Engineer: The target is an ATP cone domain-containing protein from an unclassified Clostridium, possibly just one domain of it.
Target sequence: MVIIKKDGRLENFNIDKLITSIKNTFSDCNELLNQSDINYIRNTFNSKLTNFIRRNPDRQISSLEIKMFLFESLRECGFNDIAKKYILF
Starting design, a 94-residue minibinder: EEEITEEEREARRRLIERMEDKMVEVFEAAFRLRRRVQSTRNAAAEERLERILRKIERILEKFARAVKNRSAPRSALRRVLREIEELKEEIRRQ

Structure prediction before any mutation:
């Protein structure tokens, strides 16, 4: 999947970069993140992204929209404080 | 003197927490707007949503810069907080 960067460039989306960013946020908050939590966050995010793409097949997704989907996913998984800190990244 | 410094650090931390909470509200308002816009399939509404998303991006950059500058006075943070509040209201009016 291709996303639109802030400067108009197109870039391939990489979920693993997002997972790394989440791990760093948890570490900054001195919180433990086990593999089960990672899988839950990943699956929730993939579900939201898949539904968005299905409903909007012609629309390109911006990096901000990816950040918003991840923010929502973190909140749904119960990581509200992490989600708040993540929006600053 | 150290007591004054700690009071300033605490006040700054609480202000940043308020700003973070408001950004959550902005994101929530933006999600609601996006769902409405998608259901209408209206080009003008899509353009308004695009402008809102760009404003959110700009204000996140301002917020990040203000937080990174540990020496920034609280008045600078309060100005950014006002911008966040105004953006939330702009989104709600859409």
């Amino acid at each position: 999947m291709v996303i639109i960067k802030k400067d108009g460039r197109l870039e391939n989306f990489n979920i693993d970069k997002l997972i790394t960013s989440i791990k760093n946020t948890f570490s900054d908050c001195n919180e433990l993140l086990n593999q089960s939590d990672i899988n839950y966050i990943r699956n929730t995010f993939n579900s939201k992204l898949t539904n968005f793409i299905r409903r909007n097949p012609d629309r390109q997704i911006s990096s901000l929209e990816i950040k918003m989907f991840l923010f929502e996913s973190l909140r749904e998984c119960g990581f509200n404080d992490i989600a708040k800190k993540y929006i600053l990244f | 003197e150290e007591e004054i410094t700690e009071e300033e650090r605490e006040a700054r931390r609480r202000l940043i927490e308020r700003m973070e909470d408001k950004m959550v509200e902005v994101f929530e308002a933006a999600f609601r707007l996006r769902r409405r816009v998608q259901s209408t399939r209206n080009a003008a509404a899509e353009e308004r949503l695009e402008r809102i998303l760009r404003k959110i991006e700009r204000i996140l950059e301002k917020f990040a810069r203000a937080v990174k500058n540990r020496s920034a006075p609280r008045s600078a943070l309060r100005r950014v907080l006002r911008e966040i509040e105004e953006l939330k209201e702009e989104i709600r009016r859409q």

Where does it sit?

Analyst: Its first two helices cover a largely helical site. The target offers hydrophobic F52, L64, M68, F69, F71, I87 and L88, with charged residues such as R59, E65, R75, K84 and K85 around them. All structures and binding outcomes here are computed, not measured.

Engineer: What does F to Q at position 27 of the binder do?

Analyst: F27, in helix 1, rests against the target's M68, F71 and I87. The mutation is predicted to weaken binding, and the variant cannot be placed reliably. A polar amide is probably a poor substitute for a ring among such oily neighbours.

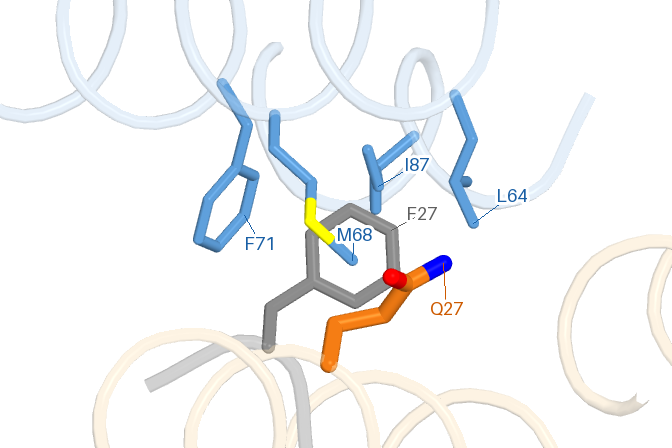
F to Q at position 27 beside L64, M68, F71 and I87, with the old side chain gray, the new one orange and target residues blue. These views use one predicted model apiece and draw its polar contacts as dashes; some don't hold up in repeat predictions, and the text doesn't count them.

Engineer: And A to E at position 44?

Analyst: A44, in helix 2, has no lasting contact with the target. Predicted binding is essentially unchanged. Glutamate finds no partner either, so the starting design remains the incumbent.

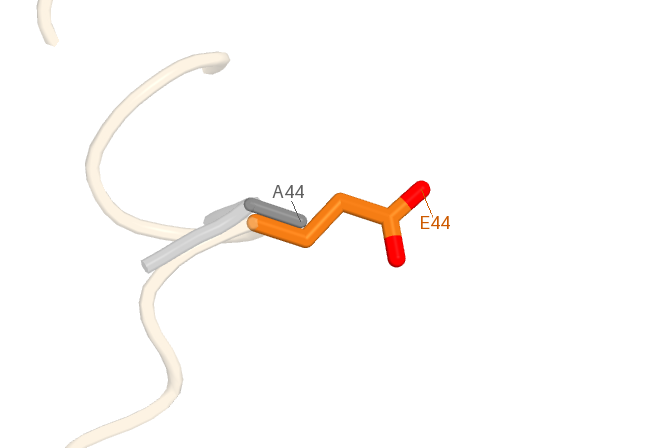
A to E at position 44, with no target residue close enough to draw.

Engineer: What about E to I at position 57?

Analyst: E57, in helix 2, lies against the target's K6. Isoleucine is predicted to weaken binding and leaves the binder's placement uncertain. An acid may suit the neighbouring lysine better, although the original contact is not a salt bridge.

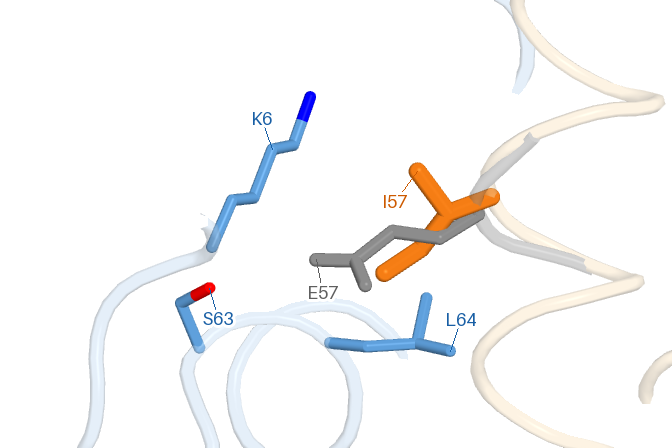
E to I at position 57, near the target's K6, S63 and L64.

Engineer: L to R at position 53?

Analyst: This helix 2 leucine nestles against the target's L64, E65 and M68. The variant is predicted to weaken binding, and no dependable complex emerges. A long, charged side chain may be hard to accommodate here, despite the nearby acid.

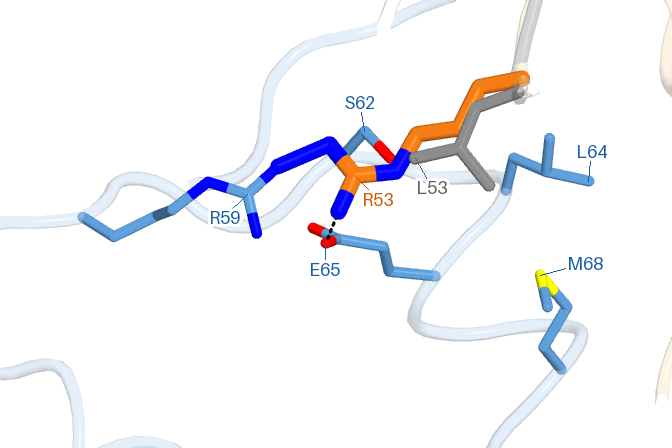
L to R at position 53, with the target's R59, S62, L64, E65 and M68.

Engineer: How does I to L at position 56 fare?

Analyst: I56, also in helix 2, leans on the target's L64. Predicted binding holds about level, so the incumbent stays. Leucine only grazes L64, and other contacts shift: the binder's F27 gains L64 and its M23 gains L88, while its E20 loses a salt bridge to K85, among other changes. Gains and losses may cancel.

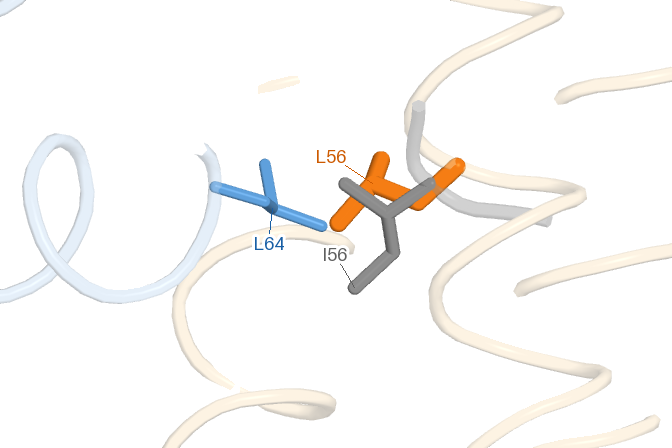
I to L at position 56, beside the target's L64.

Engineer: E to D at position 20?

Analyst: E20, in helix 1, forms a salt bridge with the target's K85 and lies against L88. Shortening it is predicted to weaken binding, with no trustworthy arrangement found. Aspartate keeps the charge, so reach may matter, or its poorer fit within a helix.

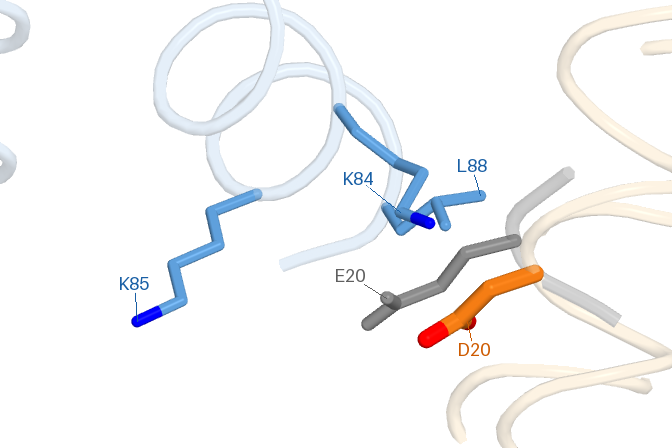
E to D at position 20, near the target's K84, K85 and L88.

Engineer: What happens with V to H at position 24?

Analyst: V24, in helix 1, sits against the target's F71 and K84. Histidine is predicted to weaken binding, and its contacts cannot be assigned with confidence. The larger, more polar ring probably fits badly where a compact hydrophobic group was.

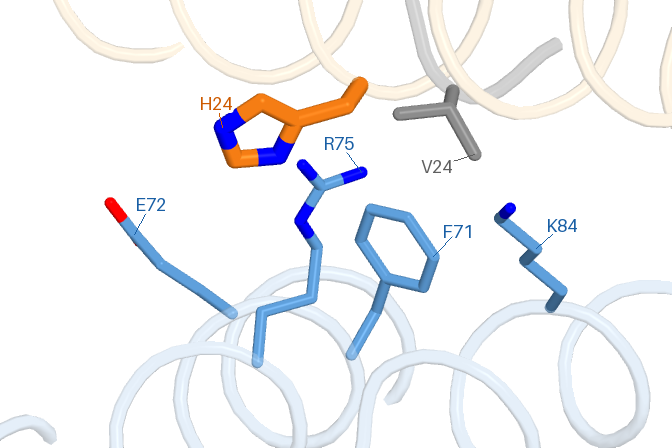
V to H at position 24, with the target's F71, E72, R75 and K84.

Engineer: And E to D at position 61?

Analyst: E61, in helix 2, makes a salt bridge to the target's K6. The prediction hardly moves. Aspartate loses the contact, which suggests this bridge contributes little.

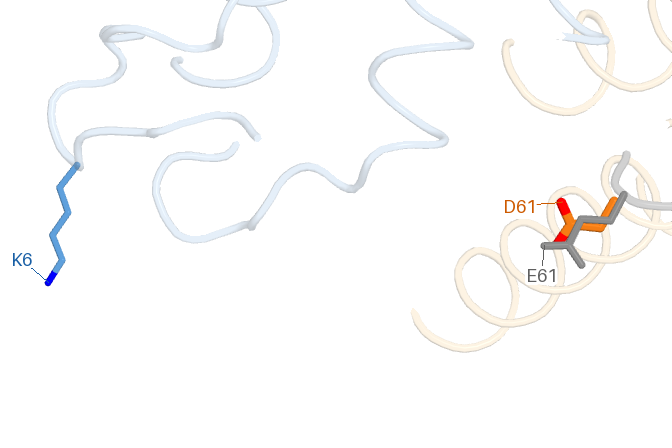
E to D at position 61, near the target's K6.

Engineer: The same swap elsewhere, E to D at position 46?

Analyst: E46, in helix 2, just brushes the target's R59. Binding is predicted to stay much the same. Aspartate makes no persistent contact, but there seems little to lose.

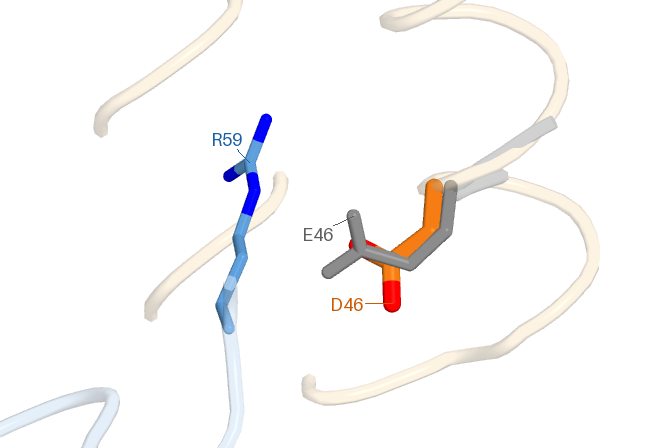
E to D at position 46, near the target's R59.

Engineer: L to A at position 60?

Analyst: L60, in helix 2, lightly touches the target's L64, K67 and I87. There is no clear change in predicted binding. Alanine drops those contacts; the binder's M23 gains L88, while its E20 loses the K85 bridge and its F27 loses F71. The leucine appears peripheral.

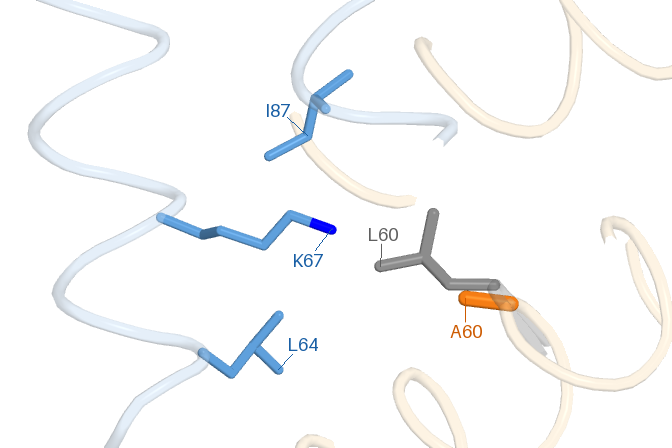
L to A at position 60, with the target's L64, K67 and I87.

Engineer: What of Q to G at position 38?

Analyst: Q38, in helix 1, rests on the target's F52. Removing the side chain leaves predicted binding about where it was. Glycine keeps no stable contact, so this one seems dispensable. The starting design is still the incumbent.

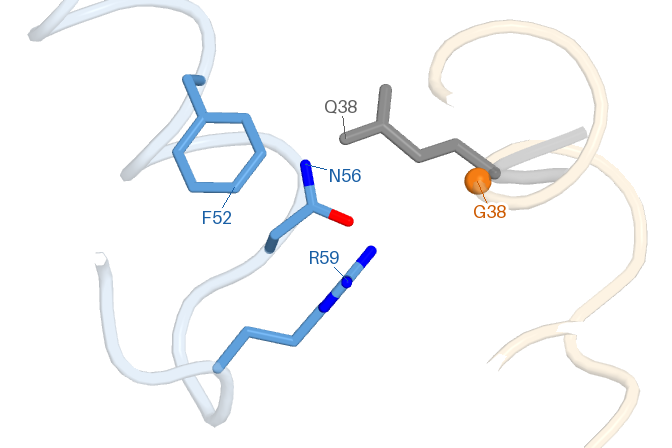
Q to G at position 38, near the target's F52, N56 and R59.

Engineer: E to Y at position 57?

Analyst: This replaces the glutamate beside the target's K6 again. Tyrosine is predicted to weaken binding, with no well-defined placement. Both it and isoleucine remove the charge and add hydrophobic bulk, and either change could be responsible.

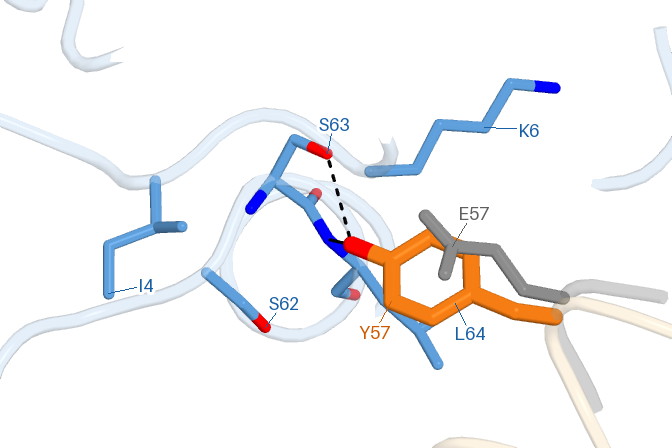
E to Y at position 57, with the target's I4, K6, S62, S63 and L64.

Engineer: R to L at position 34?

Analyst: R34, in helix 1, lies against the target's F69. This mutation is predicted to strengthen binding greatly, and the variant becomes the incumbent. Leucine contacts F52 and M68 as well as F69, probably filling a hydrophobic patch that suits a charged group poorly. The binder's F27 also reaches K67, and its E46 now packs against R59 and forms a salt bridge with it.

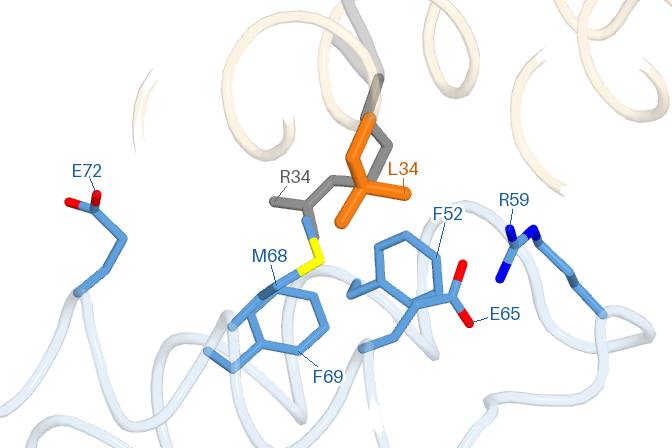
R to L at position 34, with the target's F52, R59, E65, M68, F69 and E72.

Engineer: On that incumbent, E to R at position 50?

Analyst: E50, in helix 2, pairs with the target's R59 in the starting design but has no consistent partner in the incumbent. Reversing its charge is predicted to strengthen binding, so this variant takes over. Arginine has no consistent partner either, and the contacts do not explain the gain.

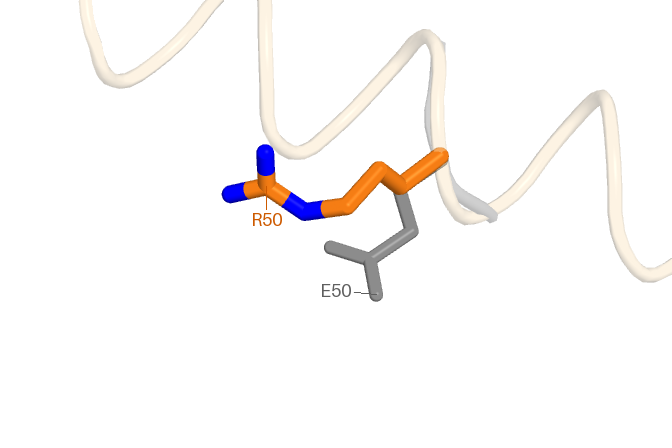
E to R at position 50, with no target residue close enough to draw.

Engineer: And Q to G at position 38, now alongside L34 and R50?

Analyst: Here Q38 lies against the target's F52 and N56. This time the mutation is predicted to strengthen binding, and it is carried forward. Glycine only skims those residues. Losing the side chain might help the nearby L34 settle, though the contacts do not establish that. A mutation's predicted effect can depend on the rest of the design.

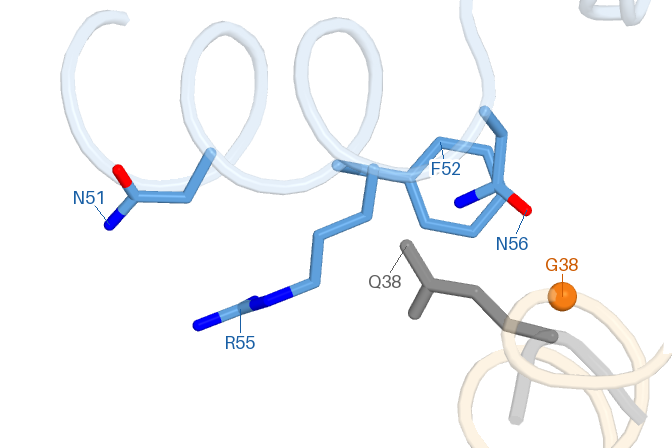
Q to G at position 38, near the target's N51, F52, R55 and N56.

Engineer: L to Q at position 53?

Analyst: L53 still contacts the target's L64, E65 and M68. Predicted binding is about equal, and the incumbent stands. Glutamine loses M68 but keeps the others and hydrogen-bonds to E65. The binder's R50 gains a salt bridge to E65 and a hydrogen bond to the Q60 backbone, while approaching the like-charged R59. These polar contacts may offset the lost packing. Glutamine is smaller than arginine and uncharged, which could explain its tolerance, though the two mutations are made on different incumbents.

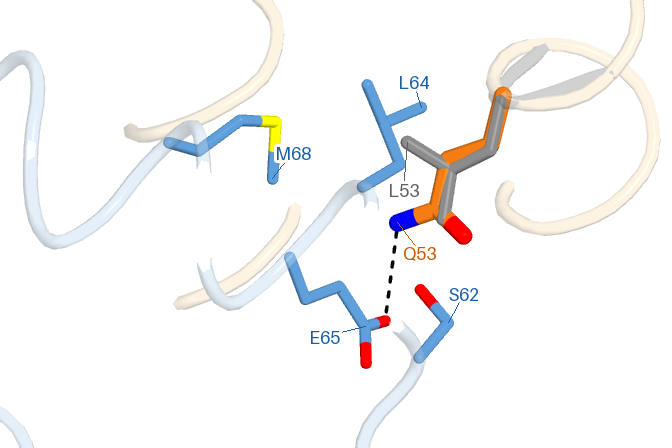
L to Q at position 53, with the target's S62, L64, E65 and M68.

Engineer: Which design is best overall?

Analyst: The one combining R to L at position 34, E to R at position 50 and Q to G at position 38. Its interface is modelled confidently, and it is predicted to bind far more strongly than the start.
Final sequence: EEEITEEEREARRRLIERMEDKMVEVFEAAFRLLRRVGSTRNAAAEERLRRILRKIERILEKFARAVKNRSAPRSALRRVLREIEELKEEIRRQ

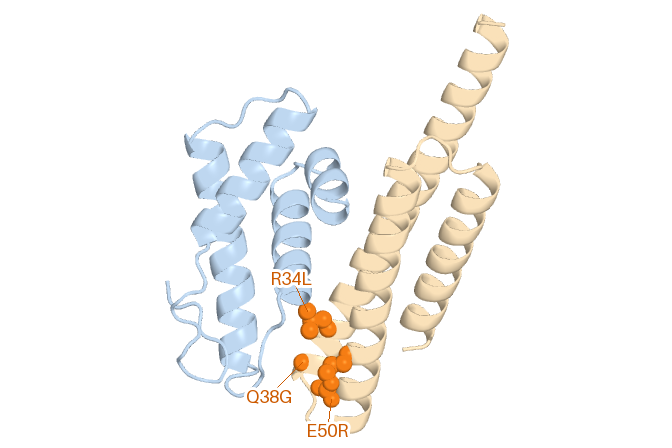
The final complex, with the target pale blue, the binder pale orange and side chains that differ from the start as orange spheres.

Engineer: So what does this target want from a binder?

Analyst: The predictions favor a hydrophobic stripe along the binder's helix 1: compact V24 against the target's F71, aromatic F27 against L64, M68, F71 and I87, F31 against M68 and F69, and L34 against F52, M68 and F69. On helix 2, position 53 covers L64 and E65 and accepts leucine or glutamine.

Around that core, the binder's E20, D21, E28 and E46 pair with the target's K85, K84, R75 and R59, respectively, although not every salt bridge appears essential. With L34 present, the predictions also favor arginine at 50 and, added to both, glycine at 38.

They disfavor aspartate at 20, histidine at 24, glutamine at 27, arginine at 34 or 53, and isoleucine or tyrosine in place of the glutamate at 57.